# Antibody Fv substitutions against a DUF370 domain-containing protein

The target is a DUF370 domain-containing protein from a Clostridiaceae bacterium.

Target sequence: MAMYVNIGADIVMSAKNIIGVFDLDLLSAESVQPTNLKLLKMYEDSGFLHIIGDKIPRMAVLTLTGVWLSPLSPETLRQRLEKS

Starting Fv, with each chain numbered sequentially: VH: EVQLQESGPSLVKPSQTLSLTCSVTGDSISGSYWSWIRKFPGNKLEYMGYINYKGDTYYHPSLKSRISITRDTSKNQHYLQLSSVTTEDTATYYCANSGFDYWGEGTLVTVSA VL: DIVLTQSPATLSVTPGDSVSLSCRASQSVRVFFHWYQQKSHESPRLLIKYRSLLMSGIPSRFSGSGSGTDFTLSINSVETEDFGMYFCQQSLTNPPTFGGGTKLEIK

A model of the two together, with the target as the first chain:
Amino acid sequence: MAMYVNIGADIVMSAKNIIGVFDLDLLSAESVQPTNLKLLKMYEDSGFLHIIGDKIPRMAVLTLTGVWLSPLSPETLRQRLEKS
Amino acid sequence: EVQLQESGPSLVKPSQTLSLTCSVTGDSISGSYWSWIRKFPGNKLEYMGYINYKGDTYYHPSLKSRISITRDTSKNQHYLQLSSVTTEDTATYYCANSGFDYWGEGTLVTVSA
Amino acid sequence: DIVLTQSPATLSVTPGDSVSLSCRASQSVRVFFHWYQQKSHESPRLLIKYRSLLMSGIPSRFSGSGSGTDFTLSINSVETEDFGMYFCQQSLTNPPTFGGGTKLEIK
């Protein structure tokens, strides 16, 4: 497992800070629960929702420093975390 | 409850710099994202940019050469400067918090010779 | 930039009517989609956050729905205080962008 990983747009962090990786298409589903929407608002209101780069995000990375919306795919990040 | 209030000159001449202040009460600006938005005549809204808790900024690409957003956390204020204004910069300017659930009252700035 | 197209531009109704306002995004914005109301001489007021989350203090006659690129704001039984401008907004990508607005006016 890599000690540090690029999560997109040259944002590098310790792999230990990553709590979860989510496909943003799952958040666009009509069945997304209200509690997930409230969680997004909570992160945004506290300044812990971060958009990385100018390209359309494909994943959300939940970290110790907030939620990061990244143009990388979840599969690409998982592969990076599995190296070394 | 968070309250925001814009202040600054209501009339600015072309080629000058528009300078506005957003005063925030009920929350510290050191803990979140703080944004500027403007509304043109004709009801077009444009997001201008933000300054965040670390002092990092984001600017709309069309404004990047002319815009500066700064802050003074001891005064709980953040500031907008827009240089080289033209009549096309005439708009009502708003500041807002990161979730956009609190907006200032807005201030109309007219750019006219 | 993601373009949001609101329709209709103007909607004339009698109080008590139920209405739907439409906003289409040029690309999917997932759930990062929001609705605002703005009355004359007032600041925008956030009504619906993240597609369907009704903000505190907003009457339950307002609701939001949609799927990625097509979003609807519904007002069940319009009241006189509801007349004004309505704007949609996306926050998935920078810069955040707004729709051109729908004016809800008395018939």
């Amino acid at each position: 497992m890599a000690m540090y990983v690029n999560i997109g747009a040259d944002i590098v962090m310790s792999a230990k800070n990553i709590i979860g990786v989510f496909d943003l298409d799952l958040l666009s589903a009509e069945s997304v629960q209200p509690t997930n929407l409230k969680l997004l608002k909570m992160y945004e209101d506290s300044g812990f929702l971060h958009i990385i780069g100018d390209k359309i995000p494909r994943m959300a990375v939940l970290t110790l420093t907030g939620v990061w919306l990244s143009p990388l795919s979840p599969e690409t990040l998982r592969q990076r975390l599995e190296k070394s | 409850e968070v309250q925001l209030q814009e202040s600054g000159p209501s009339l600015v001449k072309p080629s000058q710099t528009l300078s506005l202040t957003c005063s925030v009460t009920g929350d510290s600006i050191s803990g979140s994202y703080w944004s500027w938005i403007r509304k043109f005549p004709g009801n077009k809204l444009e997001y201008m940019g933000y300054i965040n808790y670390k002092g990092d900024t984001y600017y709309h690409p069309s404004l990047k050469s002319r815009i500066s957003i700064t802050r003074d956390t001891s005064k709980n204020q953040h500031y907008l400067q827009l240089s080289s204004v033209t009549t096309e910069d005439t708009a009502t300017y708003y500041c807002a918090n990161s979730g956009f659930d609190y907006w200032g009252e807005g201030t109309l700035v007219t750019v006219s010779a | 930039d993601i373009v949001l197209t609101q329709s209709p531009a103007t909607l004339s109704v009698t109080p008590g009517d139920s209405v739907s306002l439409s906003c289409r995004a040029s690309q999917s914005v997932r759930v990062f989609f929001h609705w605002y109301q703005q009355k004359s001489h007032e600041s925008p007021r956030l009504l619906i956050k993240y597609r369907s989350l009704l903000m505190s203090g907003i009457p339950s006659r307002f609701s939001g729905s949609g799927s990625g690129t097509d979003f609807t704001l519904s007002i069940n039984s319009v009241e006189t205080e509801d007349f004004g401008m309505y704007f949609c907004q996306q926050s998935l990508t920078n810069p955040p962008t707004f729709g051109g607005g729908t004016k809800l006016e008395i018939k």

Every structure and binding effect described here is predicted by computation, not measured.

## Mutant 1: L:S91->G

We begin with L:S91 in CDR-L3, which only grazes the target's I51 (H: and L: mark the antibody's heavy and light chains, and target residues have no prefix). Probably, L:S91->G leaves the Fv binding less tightly in the model than the template, our best design so far.

Glycine keeps the same marginal contact, so the interface offers no explanation. Added flexibility in the loop is one possibility.

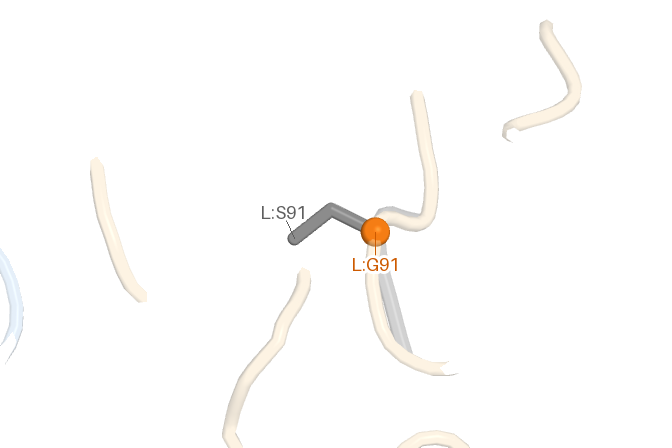
Close-up of L:S91->G, with the old side chain gray and the new one orange; target residues, blue in these views, are too distant to be drawn here. Throughout, dashed lines are the polar contacts of just the one model drawn; some don't hold up in repeat predictions, and the text doesn't count them.

## Mutant 2: H:S32->T

H:S32, in CDR-H1, brushes D45, S46 and G47. With threonine here, predicted binding is essentially unchanged.

The added methyl group brings closer packing with S46 and G47, but across the interface L:I2 and L:Q27 lose touch with I56. These effects may cancel, or neither may matter much. We keep serine.

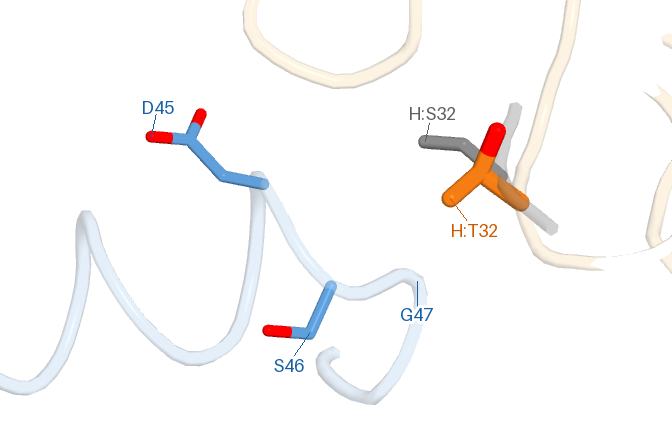
H:S32->T with target residues D45, S46 and G47.

## Mutant 3: L:R51->A

L:R51, in CDR-L2, donates a hydrogen bond to the backbone of A29. Predicted binding strength for the alanine variant seems lower than for the template.

Alanine makes no lasting contact, and L:F32 also comes away from L40. The likely trouble is that a methyl group cannot reach this target loop, so nothing replaces the hydrogen bond. The substitution is dropped.

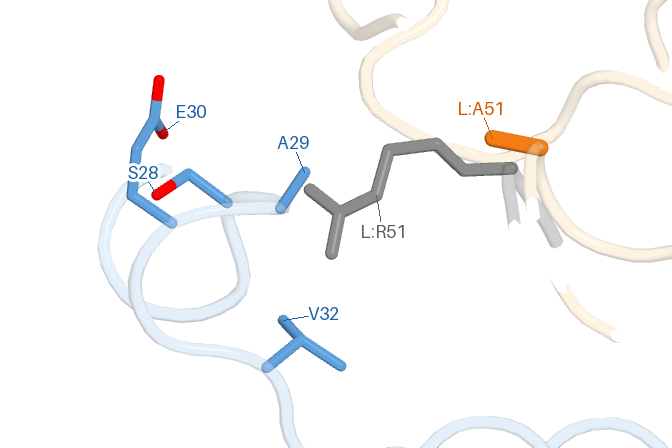
L:R51->A beside target residues S28, A29, E30 and V32.

## Mutant 4: L:R51->F

The same arginine, with its hydrogen bond to A29, now becomes phenylalanine. In terms of predicted binding, this is an improvement over the template.

The ring lies against A29, V32 and L37, all nonpolar. Taken with the alanine result, this suggests that the hydrogen bond is dispensable provided the replacement is large enough to cover some hydrophobic surface. L:F51 enters the template.

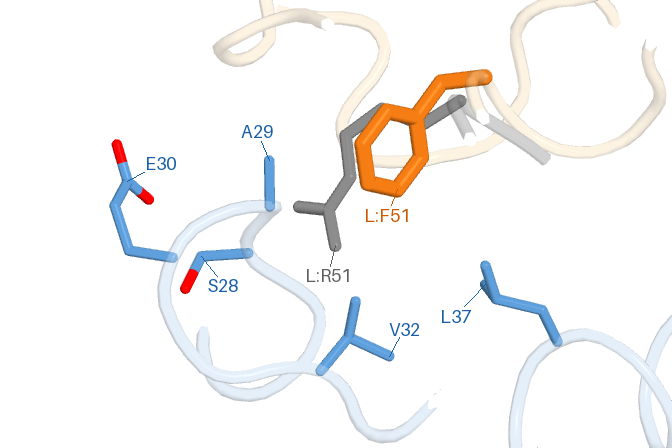
L:R51->F with target residues S28, A29, E30, V32 and L37.

## Mutant 5: L:M55->E

L:M55, at the end of CDR-L2, rests against K41 on a target helix. Probably, L:M55->E leaves the modelled Fv binding about as tightly as before.

Glutamate forms a salt bridge with K41. The charges suit each other, but the pair must shed water to form and the methionine packing is lost, which may make it an even trade. The template retains methionine.

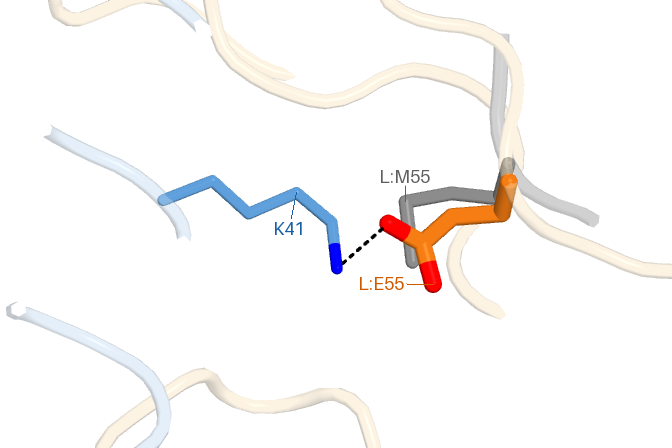
L:M55->E and target residue K41.

## Mutant 6: H:F100->R

H:F100, in CDR-H3, makes only glancing contact with E44. The prediction for arginine is weakened binding relative to the template.

Arginine does reach D45, lying against it and hydrogen-bonding to its backbone, and an unfavorable approach between H:D101 and D45 disappears. However, H:S98 loses its hydrogen bond to the E44 backbone, and H:Y33 leaves G47. I suspect the phenylalanine supports the local structure that positions these residues, so it stays.

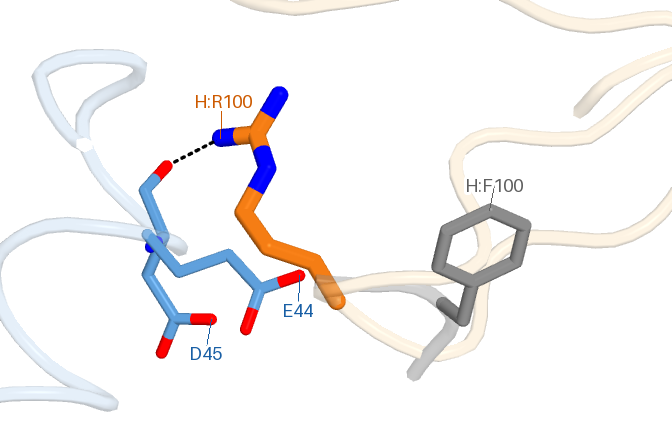
H:F100->R near target residues E44 and D45.

## Mutant 7: H:N52->Y

H:N52, in CDR-H2, has no consistent contact with the target. Computed binding strength for the tyrosine variant seems higher than for the template.

Tyrosine hydrogen-bonds to the backbone of G47 and lies against H50, taking over that contact from H:Y53. It plausibly succeeds by spanning a gap that asparagine cannot, with a ring for the histidine and a hydroxyl for the backbone. H:Y52 is carried forward.

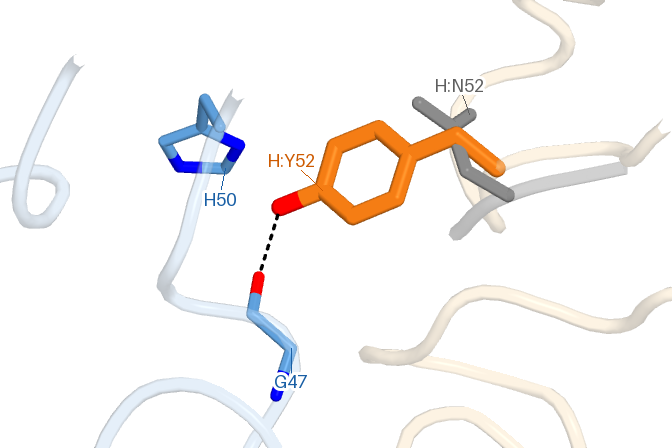
H:N52->Y with target residues G47 and H50.

## Mutant 8: H:G31->W + H:G99->Y + L:Y50->R + L:L92->F

H:G31 skims S46 and G47, while H:G99 skims E44 and D45. L:Y50, in CDR-L2, sits against L37, L40 and K41 and hydrogen-bonds to E44, and L:L92 touches P57. In terms of predicted binding, this combination is a large step backward.

No reliable binding mode emerges, so there are no new contacts to read. Large rings in place of glycines could crowd the interface, and arginine at L:50 would put a positive charge near K41. We cannot assign the blame, and none is kept.

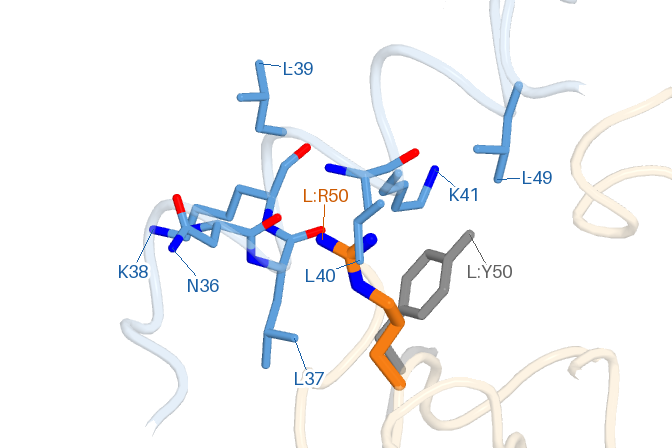
L:Y50->R laid onto the earlier design's pose, with target residues including L37, L40 and K41.

## Mutant 9: H:G31->R

Here H:G31, at the fringe of S46 and G47, changes alone. Probably, arginine leaves predicted binding much as it was.

The new side chain finds no stable partner on the target. It presumably points into solvent, where its length and charge make little difference. We stay with glycine.

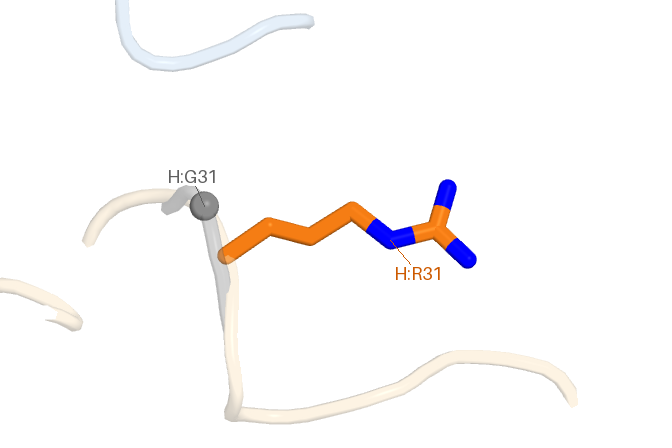
H:G31->R, with no target residue near enough to draw.

## Mutant 10: L:F51->M

The template's L:F51 covers A29, V32 and L37. With methionine in its place, the computed binding is roughly unchanged.

Methionine keeps only the A29 contact, so the ring's wider footprint is apparently not essential. Across the variants here, the preference seems to be for a sizeable nonpolar side chain that reaches A29, aromatic or otherwise. Phenylalanine remains in the template.

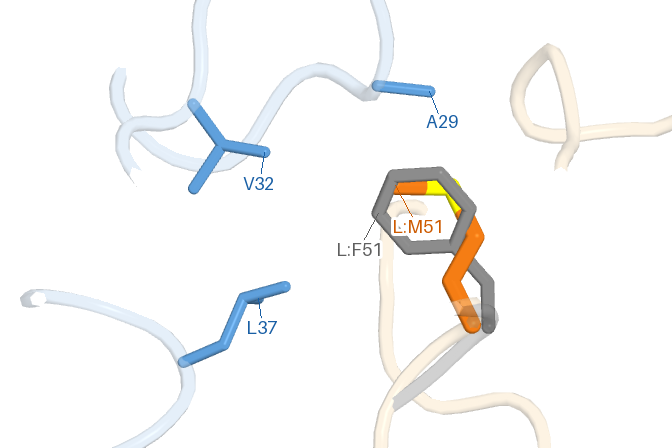
L:F51->M with target residues A29, V32 and L37.

## Mutant 11: L:F32->V

L:F32, in CDR-L1, nestles among L27, L40 and L69. Predicted binding strength for the valine variant seems far lower than for the template.

Valine makes no sustained contact, and the losses spread: L:F51 parts from V32, and L:Q27 from I56. Although hydrophobic, valine is probably too short to fill the space between these leucines. The ring looks like an anchor for the interface, and we keep it.

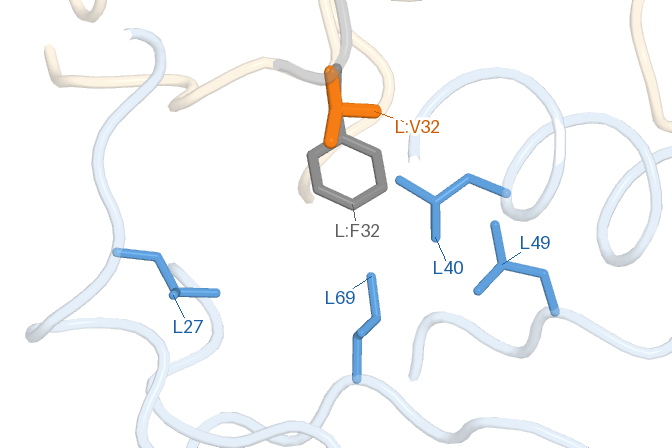
L:F32->V among target residues L27, L40, L49 and L69.

## Mutant 12: L:K49->W

L:K49 is a framework residue that runs alongside K41 and forms a salt bridge with E44. In terms of predicted binding, tryptophan here is a major step backward.

The indole meets K38 and K41, and the H:G99 backbone gains a hydrogen bond to K41. But the salt bridge is gone, L:L53 loses K38 and K41, and L:M55 loses K41. The bulky ring appears to displace its neighbors from the helix while depriving E44 of its countercharge. Lysine stays.

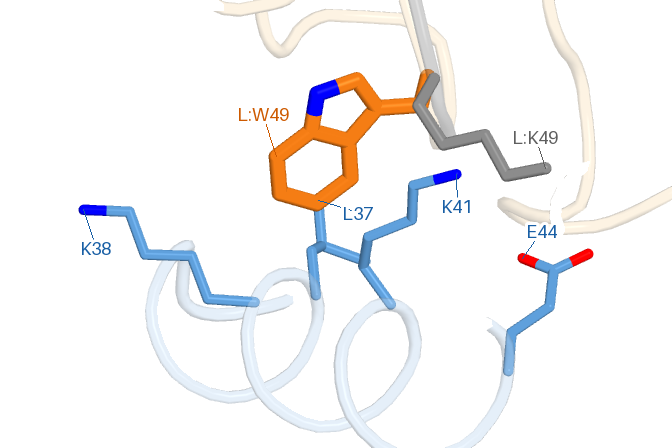
L:K49->W with target residues L37, K38, K41 and E44.

## Mutant 13: L:Y50->E + L:S91->M + L:L92->M + L:T93->Y

L:Y50 engages L37, L40, K41 and E44. In CDR-L3, L:S91 grazes I51, L:L92 touches P57 and L:T93 touches I56. Probably, these substitutions leave the Fv binding far less tightly, as modelled.

The prediction does not settle on a dependable complex. Glutamate at L:50 would bring a negative charge close to E44 and the leucines, but the remodelled CDR-L3 could equally be responsible. The whole set is discarded.

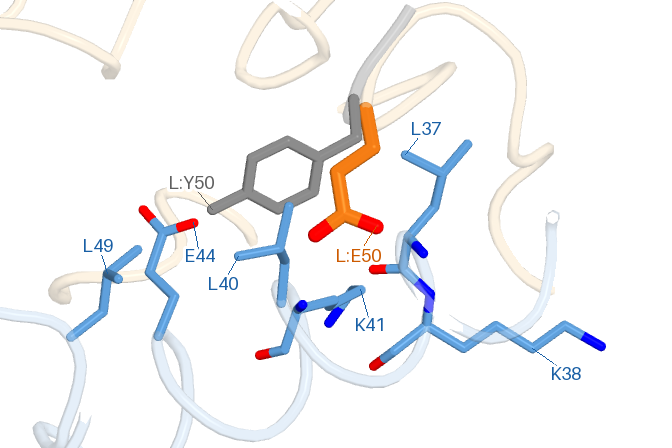
L:Y50->E placed on the earlier design's pose, with target residues including L37, L40, K41 and E44.

## Mutant 14: H:Y33->F + L:Y50->W + L:F51->M + L:L53->I

H:Y33 lies against G47 and H50 and hydrogen-bonds to the latter. L:Y50 contacts L37, L40, K41 and E44, L:F51 covers A29, V32 and L37, and L:L53 meets K38 and K41. Predicted binding is greatly weakened relative to the template.

Again the binding mode is too uncertain to interpret. Methionine at L:51 was tolerated alone, which turns suspicion toward the others. Each is conservative on paper, yet both tyrosines lose their hydroxyls, and isoleucine adds branching near the backbone. The template is unchanged.

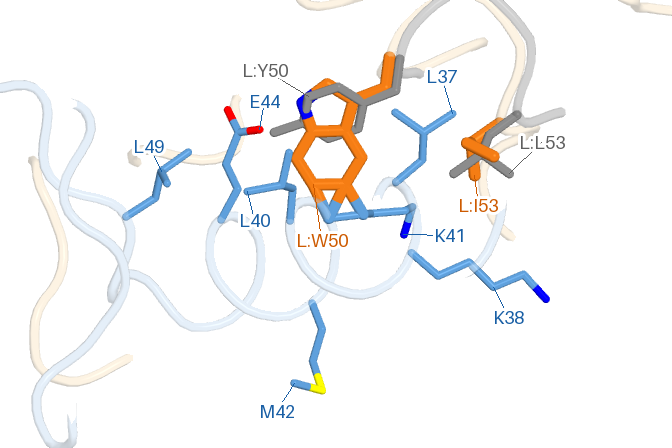
L:Y50->W and L:L53->I with target residues including L37, K38, L40, K41 and E44.

## Mutant 15: H:G31->S + H:Y52->D + L:M55->E + L:N94->L

H:G31 skims S46 and G47, while H:Y52 engages the G47 backbone and H50. L:M55 rests against K41, and L:N94, in CDR-L3, brushes I51, G53 and D54. Computed binding strength for this variant seems far lower than for the template.

H:S31 scarcely reaches S46, L:E55 pairs with K41, and L:L94 settles against I51. H:D52 has no regular contact, and H:Y53 returns to H50. Meanwhile H:Y33 loses its hydrogen bond to H50, L:F32 leaves L40, and L:Q27 leaves I56. Given what H:Y52 contributed on its own, its removal is the leading suspect, though this mutant does not isolate it. Nothing is carried forward.

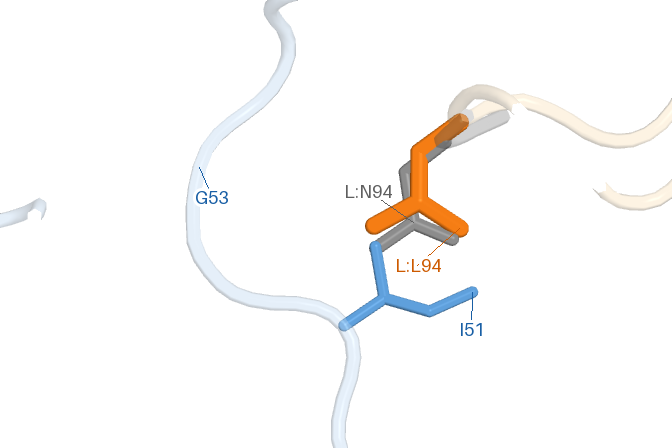
L:N94->L with target residues I51 and G53.

## Mutant 16: L:S52->L + L:M55->E + L:L92->I + L:N94->L

In CDR-L2, L:S52 just reaches L37 and L:M55 rests against K41. In CDR-L3, L:L92 touches P57 and L:N94 brushes I51, G53 and D54. In terms of predicted binding, the combination improves on the template.

L:L52 now packs against L37, L:E55 pairs with K41, and L:I92 spans I56 and P57. L:L94 meets I51 and makes a main-chain hydrogen bond with the G53 backbone. L:T93 adds contacts with D54 and K55, while L:Q27 gives up I56.

Since L:E55 was neutral alone, broader nonpolar packing and a closer-fitting CDR-L3 are the likely explanation, although no single substitution can take the credit. All four enter the template.

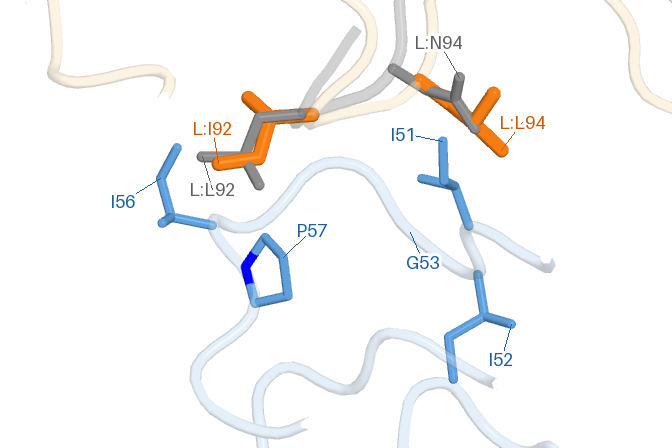
L:L92->I and L:N94->L along target residues I51, I52, G53, I56 and P57.

## Mutant 17: H:S98->Y

H:S98, in CDR-H3, hydrogen-bonds to the backbone of E44. Probably, tyrosine here leaves the modelled Fv binding less tightly.

The ring lies against E44 and L49, and the hydrogen bond moves to the L49 backbone. However, H:Y33 and H:Y52 both lose their hold on G47. The extra bulk seems to disturb contacts that a small serine accommodates, so we keep serine.

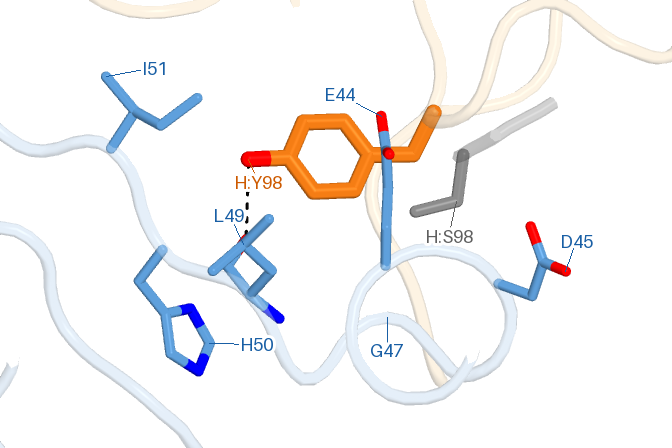
H:S98->Y with target residues E44, D45, G47, L49, H50 and I51.

## The resulting design

The best design overall is mutant 16, which differs from the start by H:N52->Y + L:R51->F + L:S52->L + L:M55->E + L:L92->I + L:N94->L. It is predicted to bind far better than the starting Fv, with a confidently modelled interface.

Final sequence: VH: EVQLQESGPSLVKPSQTLSLTCSVTGDSISGSYWSWIRKFPGNKLEYMGYIYYKGDTYYHPSLKSRISITRDTSKNQHYLQLSSVTTEDTATYYCANSGFDYWGEGTLVTVSA VL: DIVLTQSPATLSVTPGDSVSLSCRASQSVRVFFHWYQQKSHESPRLLIKYFLLLESGIPSRFSGSGSGTDFTLSINSVETEDFGMYFCQQSITLPPTFGGGTKLEIK

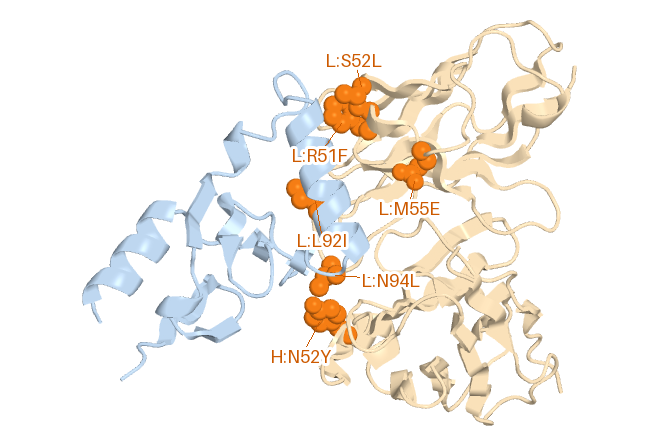
The whole final complex, with the target pale blue, the Fv pale orange and side chains that differ from the start as orange spheres.

## What this target wants from a binder

The predictions favor substantial hydrophobic side chains on the light chain, with L:F32 reaching L27, L40 and L69, and phenylalanine or methionine at L:51 reaching A29. They also favor L:L52 against L37, L:I92 against I56 and P57, and L:L94 against I51, though only as a group.

On the helix bearing K41 and E44, they favor keeping L:K49 with its salt bridge, while L:55 accepts methionine or glutamate. L:Y50 also looks worth preserving: every mutant that replaces it fares badly, although it never changes alone. L:R30 pairs with D25 in both the starting and final models, but its importance is untested.

On the heavy chain, the preferred arrangement has H:Y52 alongside H:Y33 at G47 and H50, a small H:S98 at the E44 backbone, and phenylalanine retained at H:100.

The predictions argue against shortening L:32 or L:51, putting glycine at L:91, crowding L:49 or H:98 with large rings, and replacing several established contact residues at once. A new contact appears to help only when the surrounding interface largely survives it.